The target is the PTS EIIA type-4 domain-containing protein from Enterococcus.

Target sequence: MEKEPWIIVVTHGFFGKELLNSAKMILGEIKNAYGFALEHSMSPEELYASIAEEVKDAPEKSVIFVDLFGGTPSNVALKLSKERNFQLISGVSLPMLIEFEMSRLQKDHSYAVEKCMDAAKSGVRDVVQEFENKEK

Starting minibinder: GLEYRIERQAKMHNRLKRQLRAAEAELNRLQAAGASPYDVFGAELTVETVDSIKSTAKGDLEQLIADWRAEQ

Predicted complex (target, then binder):
């Protein structure tokens, strides 16, 4: 049986590591999931090396989630994605990680990326407006 | 294998069931107390959100079991 695709989160600072911790608060244990922080003094090459070593056993179609499209995490992740046949998604959020964790465990997880992107979009709501609409 | 994935999905589903029960209990408490519309709305959203995630986990678990049975 092919292993589930890994969750790899790469962000400016520790945001991604804490986001994974938040997902675990809801779902419990999440295996094959790693966070990497771009720290103030870290070069792109240092970030690349730390990720590459930790994810050397990750299967093809593992997903790198990054915070900001076009930033250093994204550029480093793009290189790894090309080398390892990983997928790369920006704009990581808690709904995105929750959905991907569940979807990647399916026997057929070919739609897991699409599902998690949809979950991220659906999770962005104007909560005050919804409350005001219900009060009418 | 599928047994491993079934075990993980079942644990998630069980955890979400507990969270749903807790969210429902909090909504009921607030309603019985005559809590503000803001408090009730927030509790209703929590129940709805947790229930949605839990229902997805249940459906995923059922699909994994069906896939496992088909491989027997």
């Amino acid at each position: 049986m092919e292993k589930e695709p890994w969750i790899i989160v790469v962000t400016h600072g520790f945001f991604g590591k804490e986001l994974l911790n938040s997902a675990k608060m809801i779902l419990g244990e999440i295996k094959n999931a790693y966070g990497f922080a771009l720290e103030h003094s870290m070069s792109p090459e240092e970030l690349y090396a730390s990720i590459a070593e930790e994810v050397k056993d990750a299967p093809e179609k593992s997903v790198i989630f990054v915070d900001l499209f076009g930033g250093t995490p994204s550029n480093v992740a793009l290189k790894l994605s090309k080398e390892r046949n990983f997928q790369l998604i920006s704009g990581v959020s808690l709904p995105m990680l929750i959905e991907f964790e569940m979807s990647r465990l399916q026997k057929d997880h070919s739609y897991a990326v699409e599902k998690c992107m949809d979950a991220a979009k659906s999770g962005v709501r104007d909560v005050v407006q919804e409350f005001e609409n219900k009060e009418k | 294998g599928l047994e491993y994935r079934i075990e993980r999905q079942a644990k998630m589903h069980n955890r979400l069931k507990r969270q749903l029960r807790a969210a429902e209990a909090e909504l009921n408490r607030l309603q019985a107390a005559g809590a503000s519309p803001y408090d009730v709305f927030g509790a209703e959203l929590t129940v709805e959100t947790v229930d949605s995630i839990k229902s997805t986990a249940k459906g995923d678990l059922e699909q994994l079991i069906a896939d496992w049975r088909a491989e027997q």

All structures here are computer models, and the effects on binding are predicted from them, not measured.

## Variant 1

Problem: Binder P37, in helix 2, rests against target F131. What does P37→L do?

Solution: It is predicted to weaken binding greatly, so the starting design stays. The model cannot place this variant reliably, leaving no contacts to explain the loss.

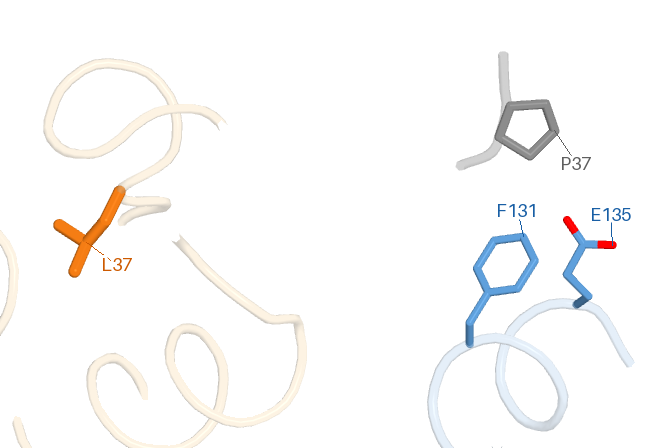
P37→L overlaid on the earlier design's pose near target F131 and E135, with the old side chain gray, the new one orange and target residues blue. Each close-up shows one of several predicted models, with close polar atoms joined by dashes; the description keeps to bonds found in a majority of the models.

## Variant 2

Problem: Farther along helix 2, binder L64 lies against target Q106. How does L64→A fare?

Solution: The mutation is expected to hurt and is dropped. Its pose is uncertain, but alanine may be too short to replace leucine's packing.

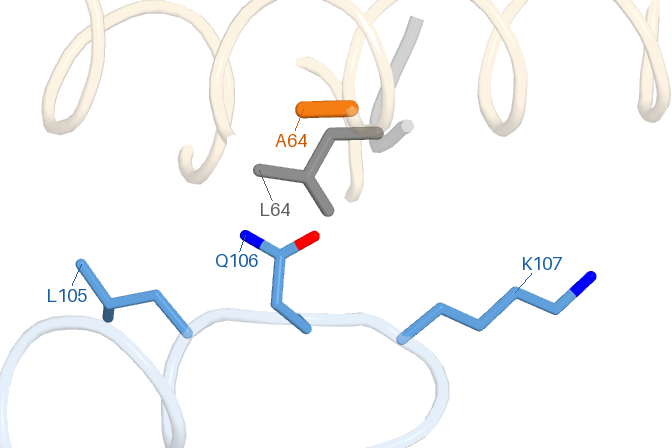
L64→A beside target L105, Q106 and K107.

## Variant 3

Problem: What if P37→K replaces the binder proline that touches target F131?

Solution: Predicted binding is about the same, and proline stays. Lysine keeps the F131 contact and adds a salt bridge to target E135, perhaps too exposed to water to be worth much.

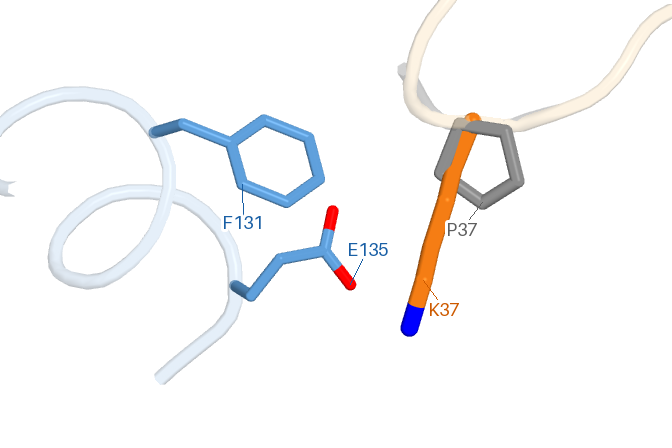
P37→K with target F131 and E135.

## Variant 4

Problem: In helix 1, binder M12 sits against target L27, E101 and M102. What follows from M12→K?

Solution: This is predicted to strengthen binding and becomes the best design so far. Lysine packs against target L27, E101 and L105, forms a salt bridge with E101 and hydrogen-bonds to the E29 backbone. Binder Q9 also gains a hydrogen bond to the target's M102 backbone. Lysine probably suits this mixed surface because its carbon chain packs much as methionine does, while its charged tip satisfies nearby oxygens.

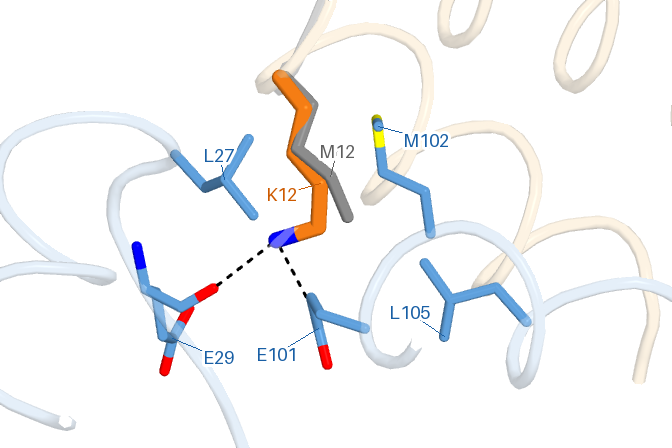
M12→K among target L27, E29, E101, M102 and L105.

## Variant 5

Problem: Binder L16 grazes target I26 and L27, while binder E71 forms a salt bridge with target K107. What comes of L16→V + E71→L?

Solution: The pair is expected to hurt badly and is discarded. No reliable pose emerges. A shorter side chain at 16, the lost charge at 71, or both could be responsible.

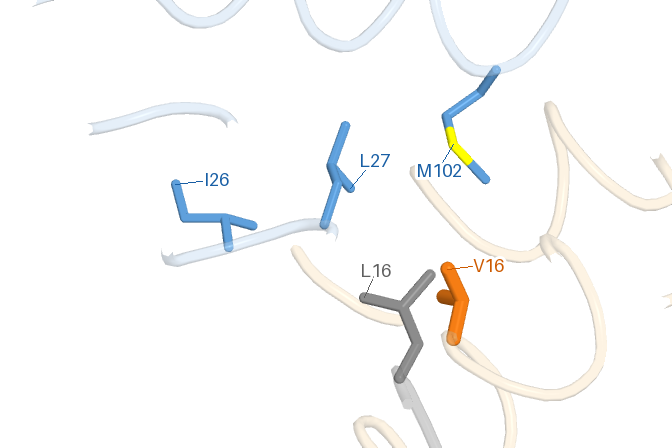
L16→V near target I26, L27 and M102.

## Variant 6

Problem: Binder R15 hydrogen-bonds to the target backbone at M25 and I26 and lies over L27 and G28. How does R15→H compare?

Solution: Binding is predicted to weaken, so arginine stays. Histidine keeps the packing and the M25 bond but loses the I26 bond, while binder Q19 gains contacts with both residues. Arginine's longer reach and multiple donors probably serve this stretch of backbone better.

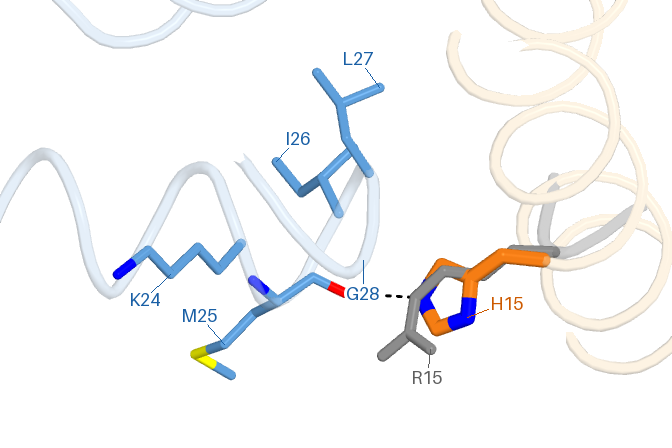
R15→H along target K24 to G28.

## Variant 7

Problem: Binder F41 meets target E130, F131 and K134, and binder L45 just brushes target V127. What does F41→W + L45→I change?

Solution: The pair is expected to make little difference and is not kept. Tryptophan extends the packing to V127, while isoleucine remains marginal. Phenylalanine may already cover the useful part of this patch.

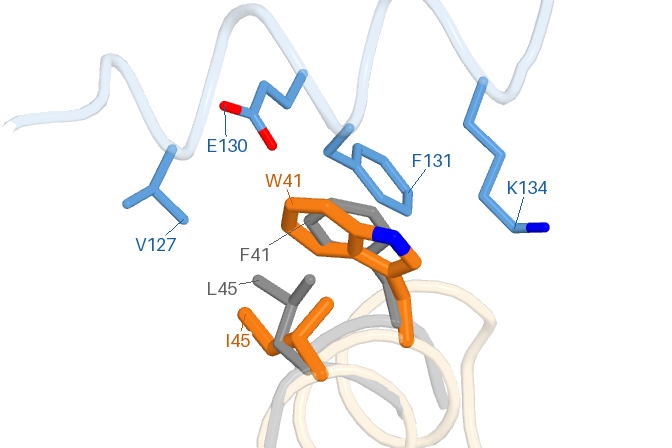
F41→W + L45→I facing target V127, E130, F131 and K134.

## Variant 8

Problem: Binder D60 touches target Q106 and hydrogen-bonds to it through its own backbone. What is the effect of D60→Y?

Solution: It is expected to help, and Y60 joins K12 in the best design so far. Tyrosine keeps the Q106 contacts, spreads over target E99, M102 and S103, and hydrogen-bonds to E99. Binder Q9 adds a hydrogen bond to target Q106. The ring likely covers surface that aspartate cannot reach, and removing a negative charge near E99 may contribute.

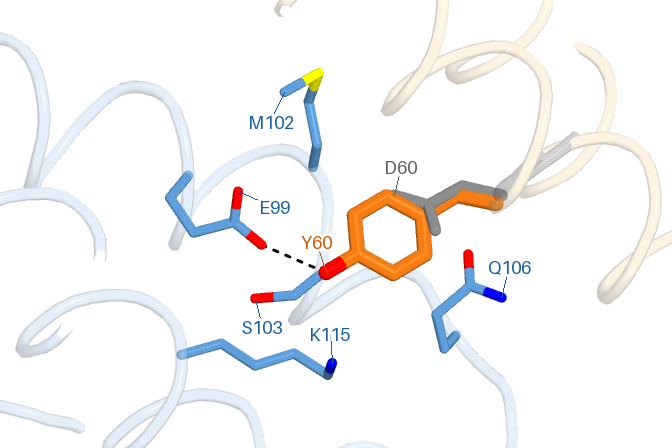
D60→Y with target E99, M102, S103 and Q106.

## Variant 9

Problem: Binder R5 touches target M1 and L105 and hydrogen-bonds to the backbones of E2, L105 and Q106. Binder D67 rests on target K107. How does R5→Y + D67→T fare?

Solution: Together they are predicted to weaken binding, and neither is kept. Tyrosine bonds along target M1 to E4 but loses the L105 and Q106 backbone bonds, while threonine hardly reaches K107. Binder K12 also slips off target L27. Bonds to a possibly flexible chain end may be a poor trade, though either mutation could be responsible.

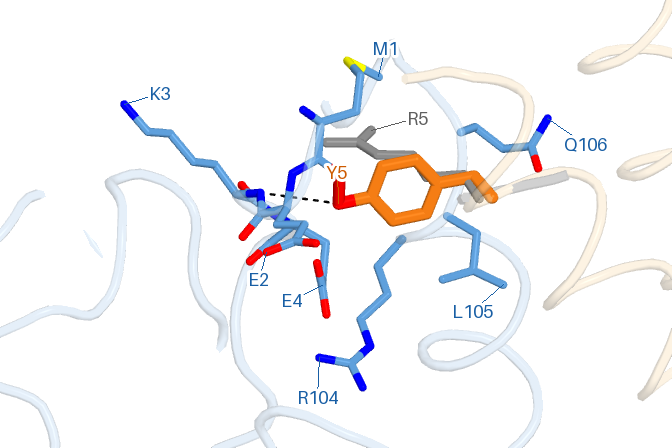
R5→Y near target M1 to E4, L105 and Q106.

## Variant 10

Problem: Binder P37 still touches target F131. With binder K12 and Y60 in place, what does P37→K do?

Solution: Predicted binding hardly moves, so proline remains. Lysine touches F131 without the earlier salt bridge to target E135, suggesting that this pairing is incidental.

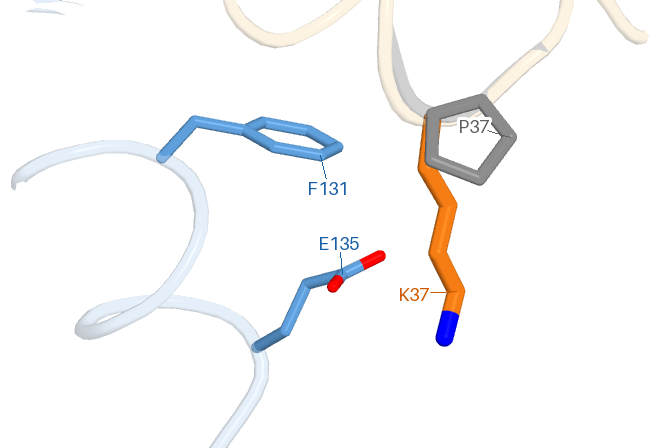
P37→K beside target F131 and E135.

## Variant 11

Problem: Binder L64 contacts target Q106. What happens with L64→F?

Solution: A large weakening of binding is predicted, and leucine stays. The ring reaches target L105 as well as Q106, but binder L2 and R5 lose contact with target M1, and binder Y4 loses its hydrogen bond to target K31. Despite some new contacts elsewhere, the extra bulk may displace the start of helix 1.

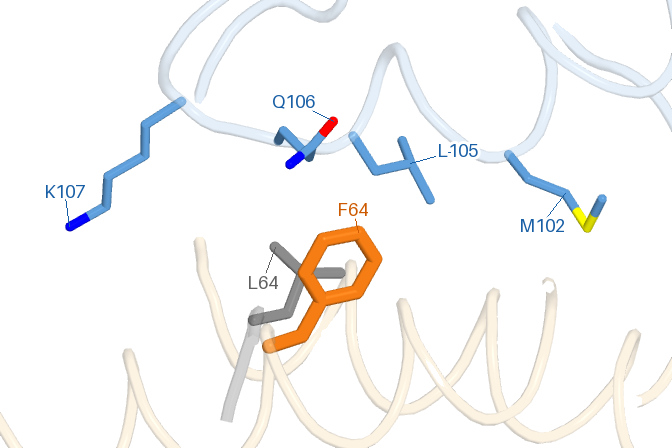
L64→F with target M102, L105, Q106 and K107.

## Variant 12

Problem: Binder Y4 touches and hydrogen-bonds to target K31, and binder Q19 bonds to the target's I26 backbone. What results from Y4→E + Q19→L?

Solution: The pair is predicted to strengthen binding, and both enter the best design so far. Binder E4 forms a salt bridge with K31, and leucine settles against I26. Binder L16 now packs against target L27, while binder R8 gains contact with K31 but loses its salt bridge to target E101. Charge pairing and hydrophobic packing are both plausible reasons, and their shares cannot be separated.

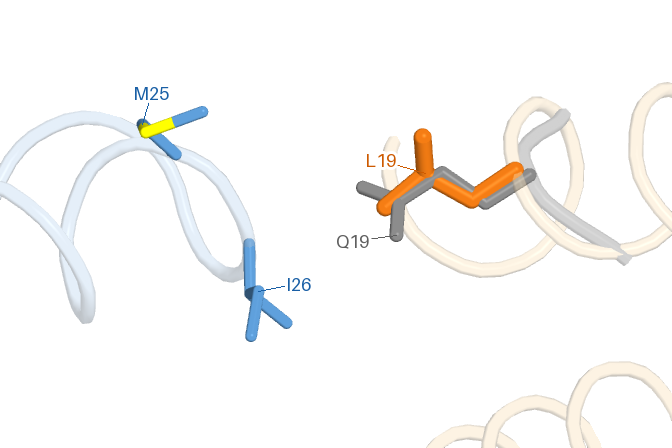
Q19→L next to target M25 and I26.

## Variant 13

Problem: Binder E4 pairs with target K31, and binder L64 leans on target Q106. How does E4→Y + L64→Y compare?

Solution: It is expected to hurt severely and is dropped. Binder Y4 makes only glancing contact, with no salt bridge. Binder Y64 touches target L105 and Q106 and bonds to the M102 and S103 backbones, but binder L2 loses target M1 and K107. As with phenylalanine, a ring at 64 may disturb helix 1, though the lost charge could also matter.

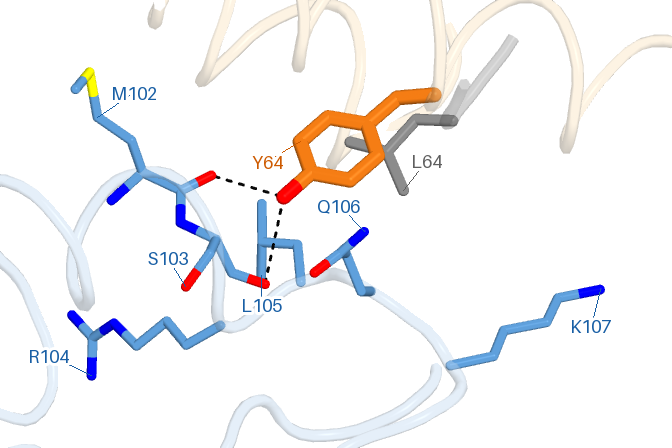
L64→Y along target M102 to K107.

## Variant 14

Problem: Binder R8 forms a salt bridge with the target's E4, touches target K31 and L105, and sits near the like-charged target R104. What does R8→T do?

Solution: The mutation is predicted to weaken binding, so arginine stays. Threonine only skims L105, and binder R5 and Q9 lose their packing there, although binder K12 gains it. Arginine's reach and salt bridge apparently outweigh any repulsion from R104.

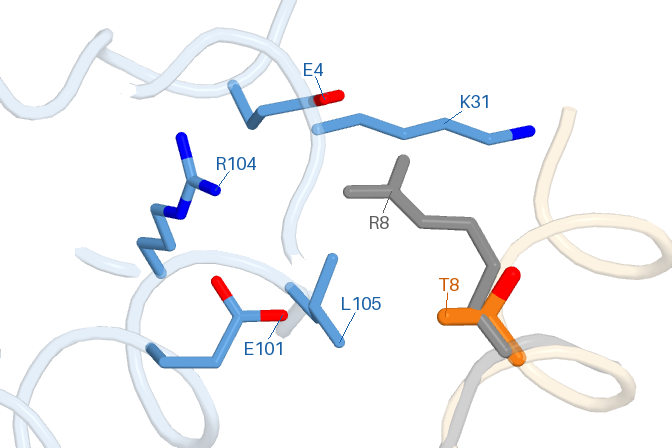
R8→T among target E4, K31, R104 and L105.

## Variant 15

Problem: Binder E71 pairs with the charge of target K107. What follows from E71→D?

Solution: Binding is expected to stay much the same, and glutamate is retained. Aspartate makes the same salt bridge, so either acid seems long enough.

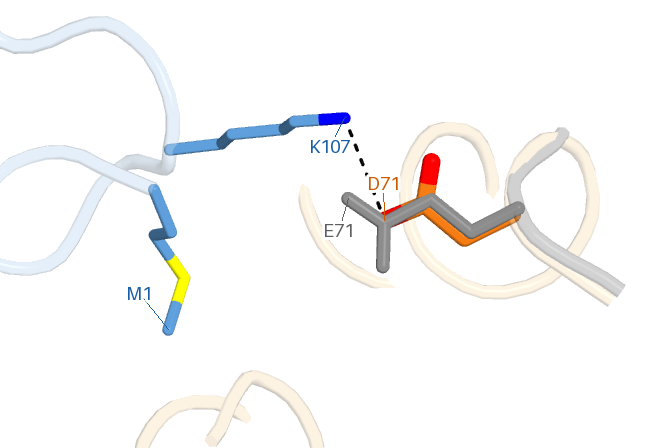
E71→D near target M1 and K107.

## Variant 16

Problem: Binder L16 lies against target L27. How does L16→N fare?

Solution: It is predicted to weaken binding sharply and is discarded. Asparagine finds no stable target contact, and the salt bridge from binder E4 to target K31 disappears, as does binder Q9's packing against target M102. A polar amide probably suits this hydrophobic spot poorly, loosening helix 1.

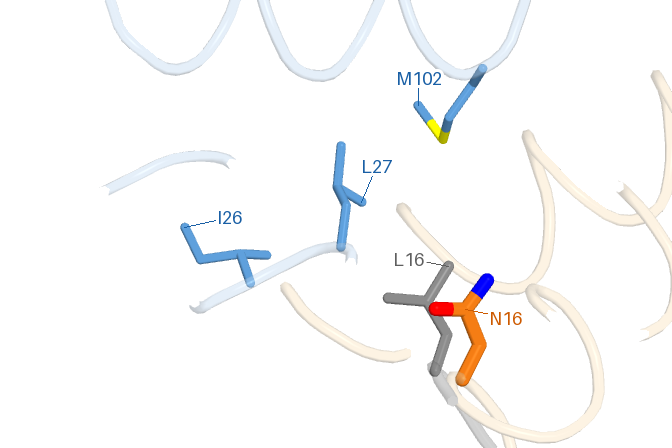
L16→N facing target I26, L27 and M102.

## Variant 17

Problem: Binder A57 makes only slight contact with target M102. What is the effect of A57→Y?

Solution: This is expected to hurt a great deal, so alanine stays. Tyrosine packs against target L27 and M102, but binder Q9 loses contacts with target M102 and Q106, and binder E4 loses its salt bridge. The ring may wedge into a space too small for it.

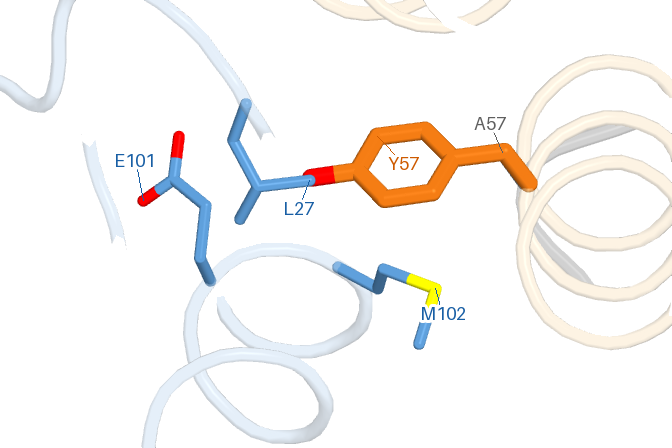
A57→Y with target L27, E101 and M102.

## Variant 18

Problem: Binder Y60 covers target E99, M102, S103 and Q106, with hydrogen bonds to E99 and Q106. What does Y60→W change?

Solution: Weaker binding is predicted, and tyrosine stays. Tryptophan keeps both bonds but trades packing against E99 for target K115. Binder Q9 loses its hydrogen bonds to M102 and Q106 and its contact with target L105, suggesting that the larger ring unsettles the neighboring fit.

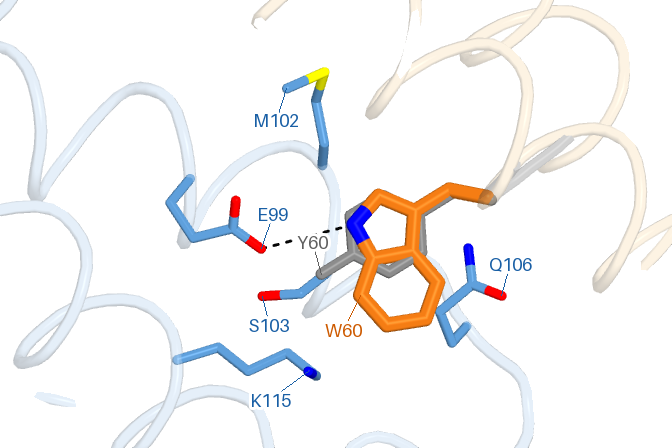
Y60→W among target E99, M102, Q106 and K115.

## Variant 19

Problem: What happens when L64→W replaces the binder leucine resting on target Q106?

Solution: It is expected to hurt substantially and is not kept. Tryptophan spans target L105 to K107 and bonds to the L105 backbone. However, binder L2 loses target K107, binder R5 its bond to Q106, and binder Q9 its packing against target M102. Again, a ring here seems to compete with helix 1.

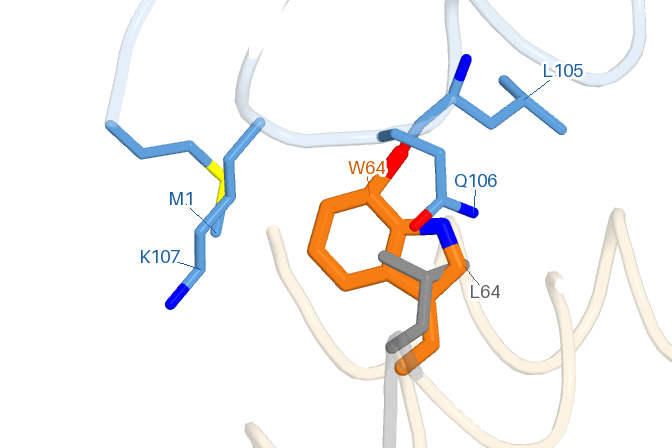
L64→W beside target M1, L105, Q106 and K107.

## What the target wants

The best design overall is variant 12, carrying Y4→E + M12→K + Q19→L + D60→Y. It is predicted to bind far more strongly than the starting design, with a confidently modelled interface.

Final sequence: GLEERIERQAKKHNRLKRLLRAAEAELNRLQAAGASPYDVFGAELTVETVDSIKSTAKGYLEQLIADWRAEQ

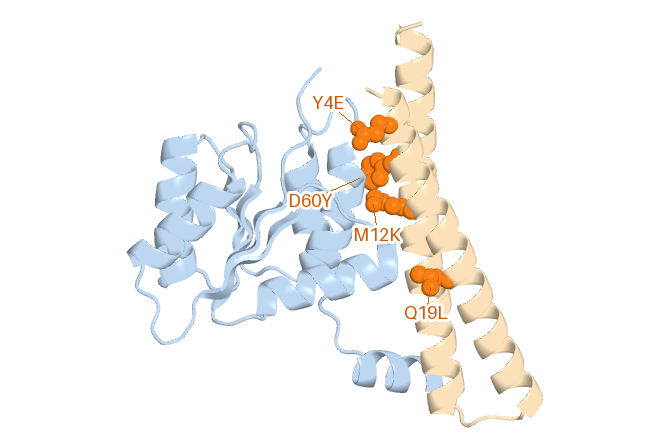
The final complex, with the target pale blue, the binder pale orange and the mutated side chains as orange spheres.

On binder helix 1, the predictions favor long, positive side chains: R8 for target E4, K12 for target E101, and R15 for the target backbone at M25 and I26. They also favor leucine at 16 against target L27. Binder R5 by target L105, binder E4 opposite target K31 and binder L19 against target I26 are supported only by paired mutations.

On helix 2, they favor tyrosine at 60 over target E99 and M102, a small residue at 57, and leucine at 64 against target Q106. There is some latitude elsewhere: proline or lysine at 37 and an aromatic at 41 against target F131, and either acid at 71 for target K107.

The predictions argue against shortening binder R8, R15 or L64, and against asparagine at 16, leucine at 37, tryptophan at 60 and aromatic rings at 57 or 64. Those bulky residues gain contacts of their own, but apparently at the expense of contacts made by helix 1.